Tuning a helical minibinder against a Mycetocola DUF3145 protein

The target was a DUF3145 domain-containing protein from Mycetocola, and the sequence used may represent one domain of it.

Target sequence: MVFIHSAPRAFRAHIEWAVGGVIGHALGLDWSEQPVQRGALRAEFSWTAPPGTGARLATALHAWDQMRFEVTEDAAAGLDGHRWMYTPDQGMHSAQTDTGGNVVVSENRVRLALAEAIDQPHQLHERMEQLLGTSWDLELDVFRGASEAGPVTWLHRVG

The site on the target combined a helical stretch bearing A10, F11, H14 and W17, the adjoining P8, and a loop carrying W64, D65 and Q66. Further along lay P88 and the acidic residues D89 and E126.

The starting binder, 85 residues long: GLEALKRKLRRLKTQLENAKYLYEQFQIELINLPQQFPKDSPTYIEKHAAAIEAMKYLKRHKKTLRIKIAEYEKLVKEEEERLNS

Computed backbone of the complex, before any changes:
């Protein structure tokens, strides 16, 4: 599932071509105005393609300036779920997700965050928020509210 | 705080460099486009117009970013002077 919460109107055609190149066929998106940000467009779509297509879509969308987007691949038998979030102010966040859509943080990432904060303990809270994607969710929630509740919004609330 | 201002300034500078990079990529796209498609083809016309539109947006966006960077450079300098007085 892909949610483009905010994209510059000028990039619409190039975004469609980039996404179509990943999916393997021409794609026209149903763009609509994003009420939260004048001049920005929003769109959403899903795909049926091999595992790993979500990472390629996130990479393709990441190429465009001033994007706000989410990409989700649901967990399946023998495969972890994944979530990518991007905003201009925060950059890219990516994490594995469980079957309930909860962010999974590996032991090694937690240990690294603790080690990096040992001399700067006031930064530990921020580092934990970054691991969880909290700052991305806070920014994107403004745009999610304008687009009506979706699967990503539902998963955030369950957390 | 001073570190929050510095983080925002670094993000603005990164955004400007990304905008410059994209602008150059669209310039390259326009140079290569006649080698890929006939100039009277619907594909050429569409891709040419889209690249021009994107470059116009990026030119305006780069200007906005430069103004914001100058503003944050001033805020950082003022905060550094306040903390050192």
């Amino acid at each position: 599932m892909v949610f483009i919460h905010s994209a510059p109107r000028a990039f619409r055609a190039h975004i469609e071509w980039a996404v179509g190149g990943v999916i393997g066929h021409a794609l026209g998106l149903d763009w609509s105005e994003q009420p939260v940000q004048r001049g920005a467009l929003r769109a959403e779509f899903s795909w049926t393609a091999p595992p790993g297509t979500g990472a390629r879509l996130a990479t393709a969308l990441h190429a465009w300036d001033q994007m706000r987007f989410e990409v989700t691949e649901d967990a399946a038998a023998g495969l972890d779920g994944h979530r990518w979030m991007y905003t201009p102010d925060q950059g890219m966040h990516s994490a594995q997700t469980d079957t309930g859509g909860n962010v999974v943080v590996s032991e090694n990432r937690v240990r690294l965050a603790l080690a990096e904060a040992i001399d700067q303990p006031h930064q530990l809270h921020e580092r934990m928020e970054q691991l969880l994607g909290t700052s991305w969710d806070l920014e994107l929630d403004v745009f999610r509210g304008a687009s009506e509740a979706g699967p990503v919004t539902w998963l955030h609330r369950v957390g | 705080g001073l570190e929050a201002l510095k983080r925002k300034l670094r993000r603005l500078k990164t955004q400007l460099e990304n905008a410059k990079y994209l602008y150059e990529q669209f310039q390259i796209e326009l140079i290569n486009l006649p080698q890929q498609f006939p100039k009277d083809s619907p594909t050429y016309i569409e891709k040419h117009a889209a690249a021009i539109e994107a470059m116009k947006y990026l030119k305006r966006h780069k200007k906005t970013l430069r103004i914001k960077i100058a503003e944050y450079e001033k805020l950082v300098k003022e905060e550094e002077e306040r903390l050192n007085s």

From binder helix 1, R7 and K8 formed salt bridges with target E126 and D89, respectively, while R11, Q15 and E29 supplied hydrogen bonds. Binder L22 and F26 rested against target W64. Helix 2 ran past target W17 and F11 toward Q66. All structures and binding outcomes described here were computed, and none was measured. Each variant was built on, and compared with, the best design so far, called the baseline.

1. F26->M, Y57->D and L58->M together ranked far worse than the starting design. No reliable binding pose emerged. All three original side chains had touched target F11, with binder F26 also meeting H14 and W64, and binder Y57 covering P8 and A10. Removing aromatic rings and putting a carboxylate beside a nonpolar patch probably undermined this packing, although the effects could not be separated.

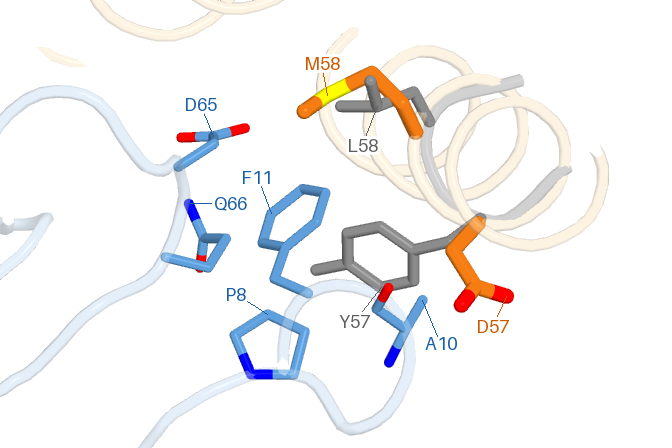
Y57->D and L58->M laid onto the earlier pose near target P8, A10 and F11, with old side chains gray, new ones orange and target residues blue. In every panel, a dashed line is a polar contact in that particular model; only those that persist from model to model count as bonds in the text.

2. With K47->R and H61->N, the binder outperformed the start in silico and became the baseline. Arginine lay against target W17 as lysine had, and its flat guanidinium group generally suits an indole ring. Binder N61 gave up histidine's hydrogen bonds to target D65 and Q66 and only grazed Q66, while binder N18 gained a hydrogen bond and packing with D65. Either substitution could have supplied the gain.

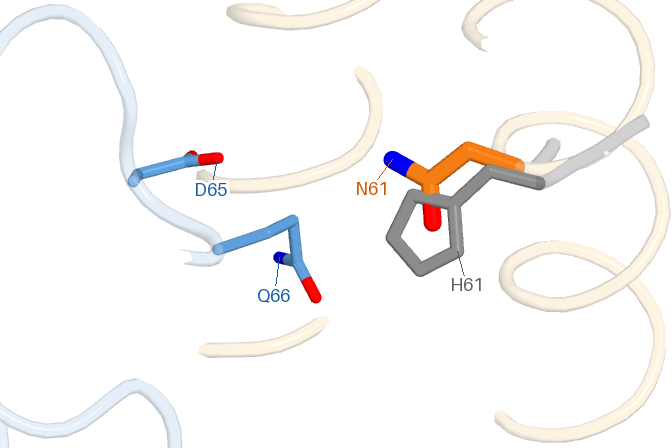
H61->N beside target D65 and Q66.

3. The combination of N18->S, E46->L and E53->I was far inferior by the score. The binder could no longer be placed with confidence. In the baseline, its N18 had hydrogen-bonded to target D65 and the A63 backbone, its E46 had leaned on W17, and its E53 had brushed A10. Serine may have been too short for those bonds, or the new hydrophobic side chains may have suited their surroundings poorly.

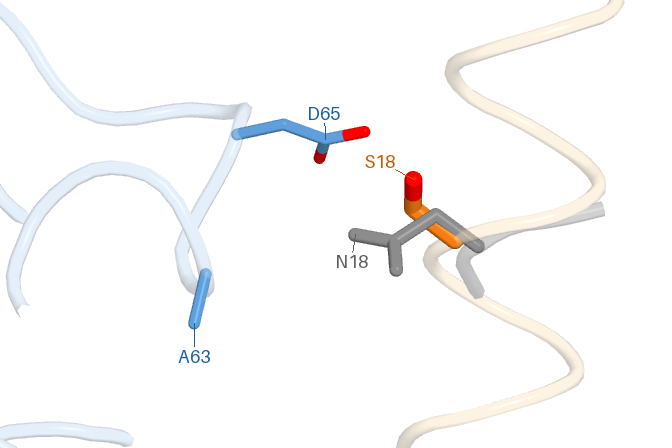
N18->S overlaid on the earlier pose, with target A63 and D65.

4. Y57->W alone ranked about level with the baseline, so tyrosine stayed. Tryptophan covered the same target residues, P8, A10 and F11, and also reached Q66. The position evidently had room for a larger aromatic ring, but the added reach brought no clear advantage.

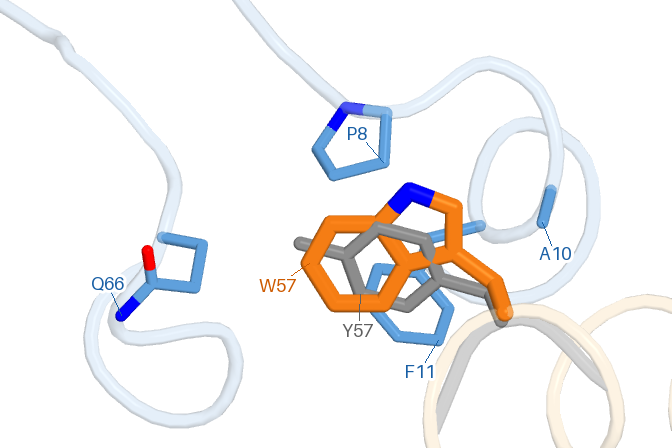
Y57->W with target P8, A10, F11 and Q66.

5. A variant carrying F26->M, E53->Q and L58->M underperformed heavily in silico. It yielded no dependable complex, even with binder Y57 intact. Binder E53 had made only marginal contact with target A10, so suspicion fell mainly on the methionines. Their flexible chains may have been poor replacements for the phenylalanine and leucine around target F11, though neither was tested alone.

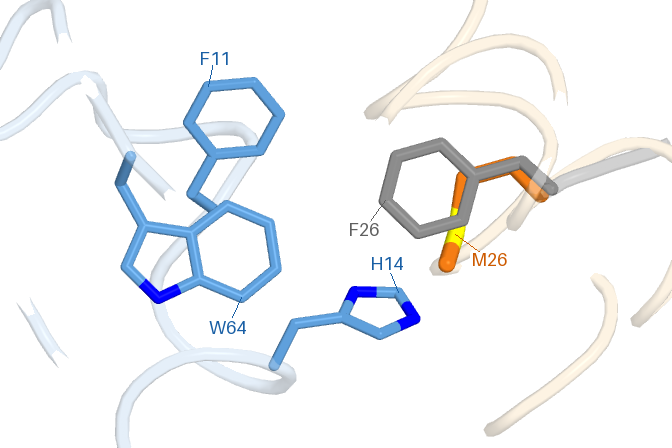
F26->M placed on the earlier pose among target F11, H14 and W64.

6. The single substitution Y57->V ranked far worse. No convincing pose remained. Valine is hydrophobic, but it is short, branched close to the backbone and unlikely to span target P8, A10 and F11 as tyrosine had. Since tryptophan had been tolerated, the position appeared to need a broad aromatic face.

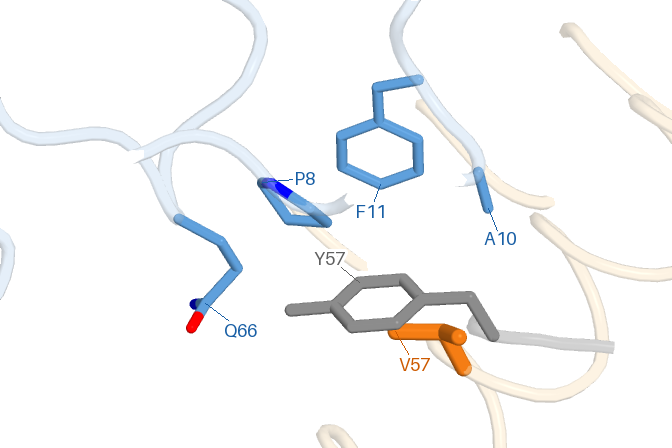
Y57->V next to target P8, A10, F11 and Q66.

7. T14->I proved superior by the score and was carried forward. Neither threonine nor isoleucine made steady contact with the target. Elsewhere, binder Q15 settled against target P88, and binder L22 and Y57 against D65, while binder N18 lost its contacts with A63 and D65. An indirect effect on the stability or seating of helix 1 was plausible, but the contacts did not clearly explain the gain.

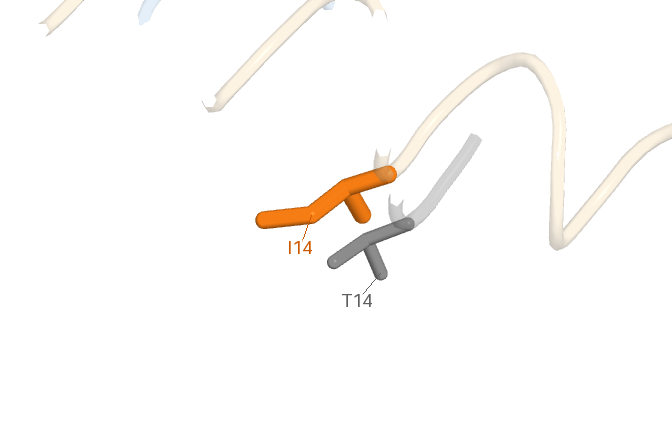
T14->I on the binder, with no target residue near enough to be drawn.

8. A54->L left the ranking essentially unchanged and was not adopted at this step. Alanine had touched target F11, and leucine extended to H14 and W64 as well. Binder N18 regained its contacts, but binder F26 parted from target F11, L22 left target D65, and E29 lost its hydrogen bond to target H14. The larger side chain seemed to trade one set of interactions for another.

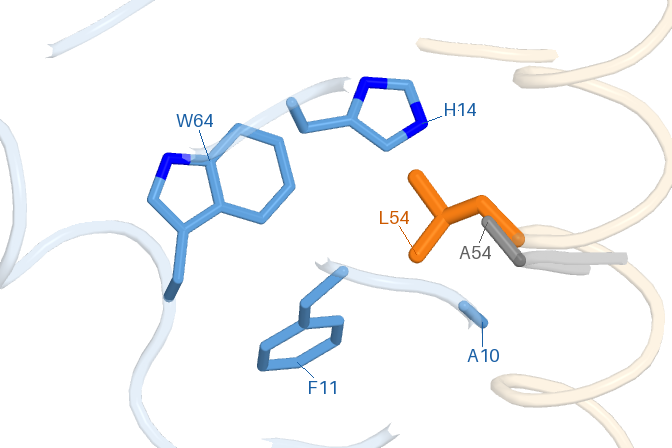
A54->L among target A10, F11, H14 and W64.

9. Combining A19->S, L22->N and A54->L gave a variant that ranked far worse. Binder L54 again reached target F11, H14 and W64. However, binder N22 only skimmed A63, where leucine had lain against W64 and D65, and binder S19 lost alanine's faint contact with D65. Because A54->L alone had been neutral, the other substitutions were the likelier cause, especially the loss of nonpolar cover over target W64.

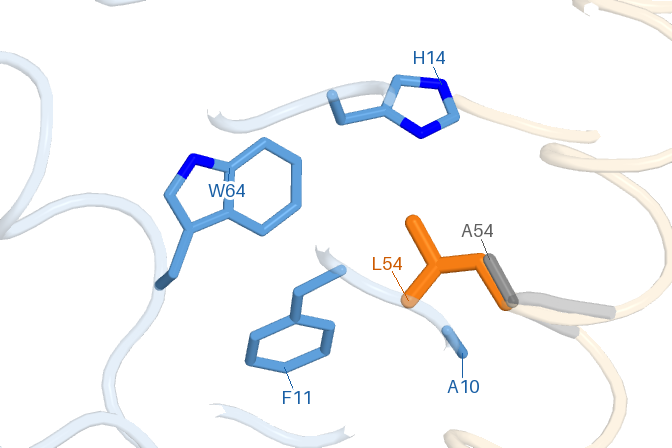
The A54->L substitution of this variant, with target A10, F11, H14 and W64.

10. On its own, F26->P was far inferior to the baseline by the score. The prediction settled on no trustworthy arrangement. Proline removed the ring that had contacted target F11 and H14, and it also lacks the backbone NH needed for regular helical hydrogen bonding. Lost packing, a distorted helix 1 or both could have been responsible.

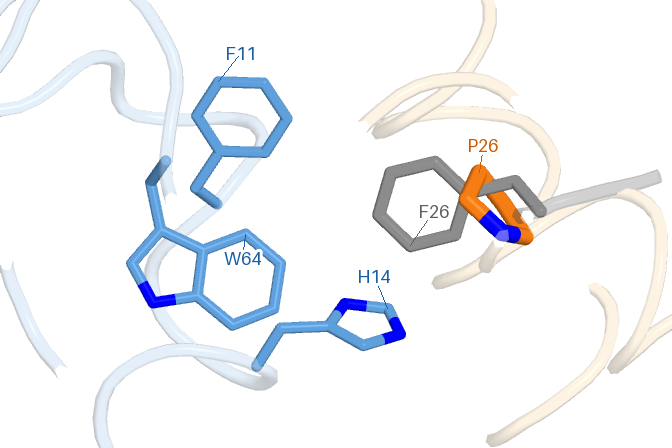
F26->P superimposed on the earlier pose beside target F11, H14 and W64.

11. Q15->E, A50->N and E53->R, made together, underperformed by a wide margin in silico. There was no reliable pose to inspect. Binder Q15 had hydrogen-bonded to target Q66 and the P88 backbone, whereas charged glutamate cannot donate to a backbone carbonyl and would sit near acidic D89. Asparagine might also have crowded target W17, where binder A50 had fitted. The part played by arginine was unclear.

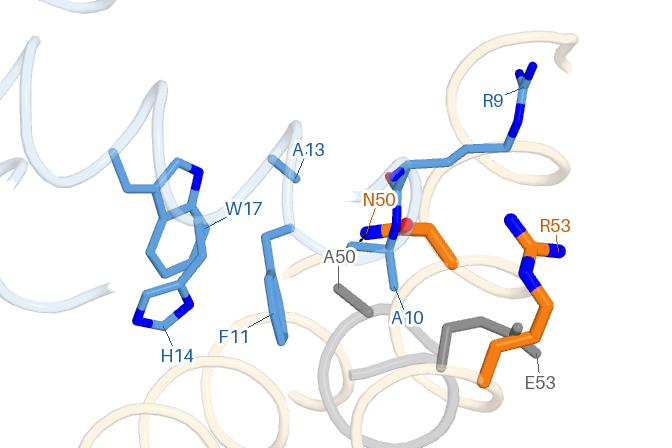
A50->N and E53->R near target R9, A10, H14 and W17.

12. With E46->Y, the design ranked worse. Tyrosine lay against target A13 instead of W17, so adding a ring near the tryptophan did not produce stacking. The surrounding contacts changed just as they had in the neutral variant 8, which suggested that the cost arose at binder position 46 itself, perhaps from leaving W17.

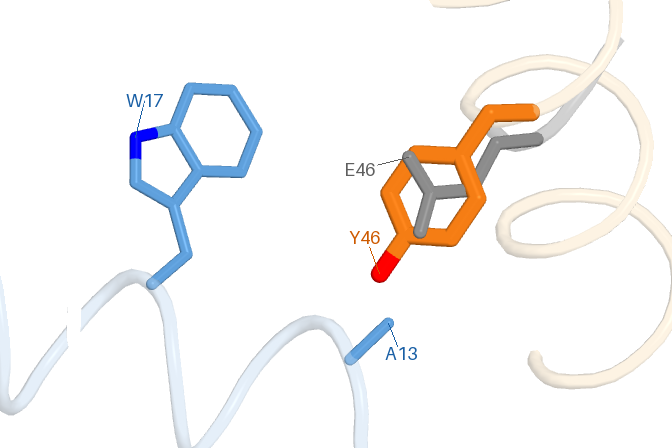
E46->Y with target A13 and W17.

13. The set E46->K, A54->L and M55->L outperformed the baseline in silico, and all three were kept. Binder K46 stayed against target W17, L54 contacted target F11, H14 and W64, and L55, like methionine before it, had no steady target contact. The surrounding changes again matched variant 8. As A54->L alone had made no difference, the gain probably involved one or both of its companions. Lysine's long chain and positive charge can suit an indole, while L55 may have helped the binder's own packing.

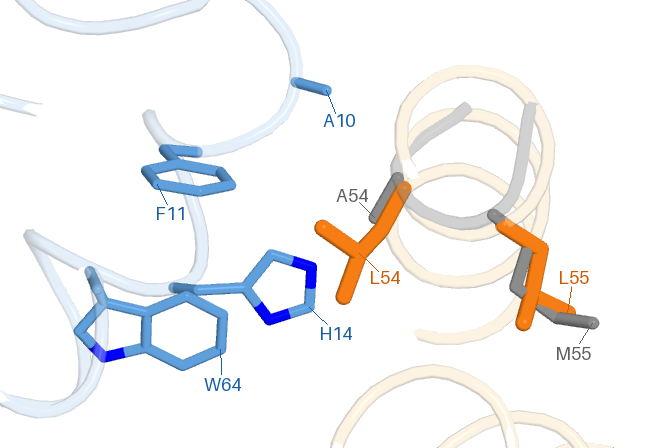
A54->L and M55->L shown with target A10, F11, H14 and W64.

14. Introducing Q15->W, N18->R and L54->M made the design far inferior by the score. No credible complex was predicted. The compact amides of binder Q15 and N18 had hydrogen-bonded to target Q66 and D65 and to the backbone at P88 and A63. Much bulkier side chains probably could not reproduce that geometry, and the effect of methionine in the aromatic patch could not be isolated.

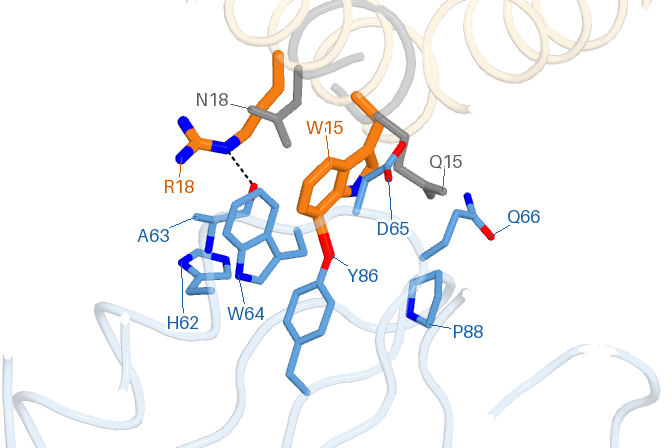
Q15->W and N18->R near target A63, D65, Q66, Y86 and P88.

15. The variant with Q15->N, R47->S and E53->D ranked far worse. Each substitution shortened a side chain. Binder N15 kept the hydrogen bond to the target P88 backbone but lost the one to Q66, and binder D53 scarcely reached A10, where glutamate had lain along R9 and A10. Binder S47 lost target W17, as did K46 and A50, and the A50 backbone lost its hydrogen bond to target H14. Reach seemed to matter, although no single change could be blamed.

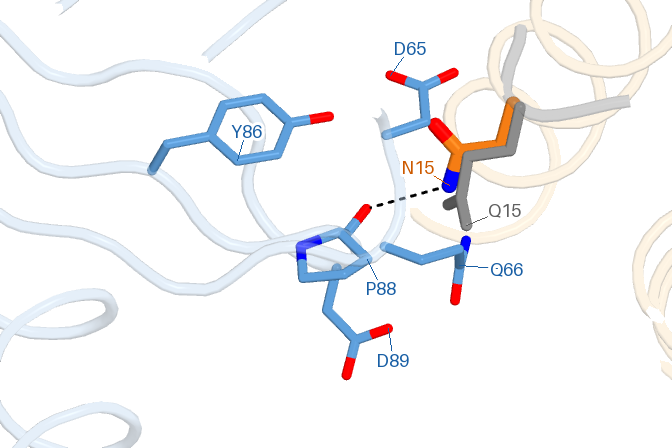
Q15->N beside target Q66, Y86, P88 and D89.

16. Paired together, R7->K and K46->I strongly underperformed in silico. Binder K7 kept the positive charge but only grazed target E126, which had formed a salt bridge with the longer arginine. Binder I46 made no steady contact in place of lysine's with W17. The pose also shifted, and binder R11, Q15 and Y57 lost packing against target D89, P88 and Q66, respectively. Loosening both ends of the interface may have let the binder move.

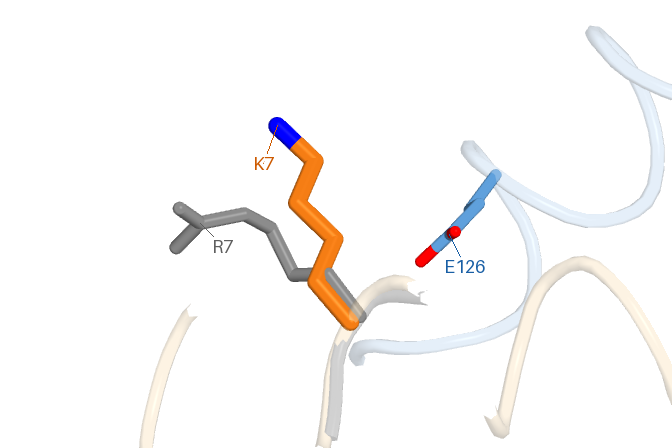
R7->K near target E126, with the old binder laid onto the new pose.

17. F26->W, R47->M and A50->H in combination ranked far worse than the baseline. The binder had no well-defined placement. Its small A50 had sat against target W17, close enough for its backbone to hydrogen-bond to H14, so histidine may not have fitted. Tryptophan could likewise have crowded target H14 and W64, and methionine removed a positive charge beside W17. These possibilities were not tested separately.

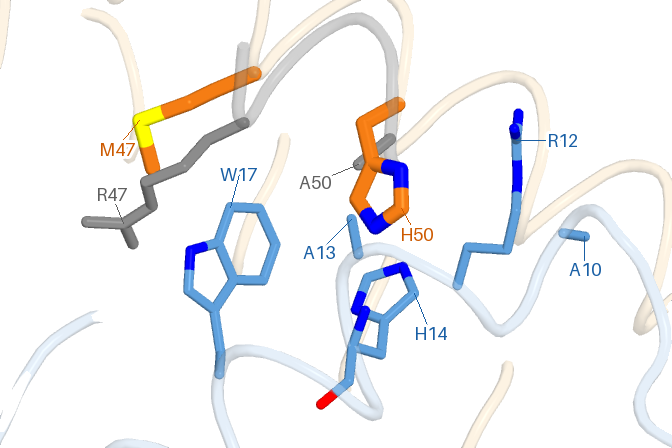
A50->H and R47->M laid onto the earlier pose near target A13, H14 and W17.

The best design overall was variant 13, which carried T14->I, E46->K, K47->R, A54->L, M55->L and H61->N. It ranked far better than the start, and its interface was predicted with confidence.

Final sequence: GLEALKRKLRRLKIQLENAKYLYEQFQIELINLPQQFPKDSPTYIKRHAAAIELLKYLKRNKKTLRIKIAEYEKLVKEEEERLNS

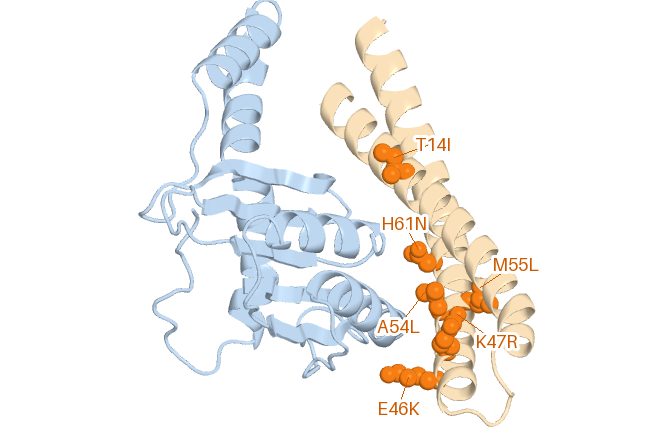
The whole final complex, with the target pale blue, the binder pale orange and the side chains that differ from the start as orange spheres.

The predictions favored a nonpolar center: binder L22, F26 and L54 over the target patch of F11, H14 and W64, with tyrosine or tryptophan at binder position 57 spanning target P8, A10 and F11. Alanine served about as well as leucine at 54 when compared directly. Around target W17, the preferred arrangement was long, positively charged K46 and R47 beside a small A50. Binder I14 helped without steadily touching the target, whereas L55 and N61 arrived only in company with other changes.

On the polar side, the favored binder kept R7 and K8 opposite target E126 and D89, R11 bonding to target Y86 and the P88 backbone, and the amides Q15 and N18 along the target's loops. The clearest things to avoid in the binder were proline at 26, valine at 57 and, less severely, tyrosine at 46. With less certainty, because they came in combinations, the predictions also disfavored a polar residue at 22, methionines at 26 and 58, added bulk at 50, shorter side chains at 7 and 47, and replacement of the amides at 15 and 18.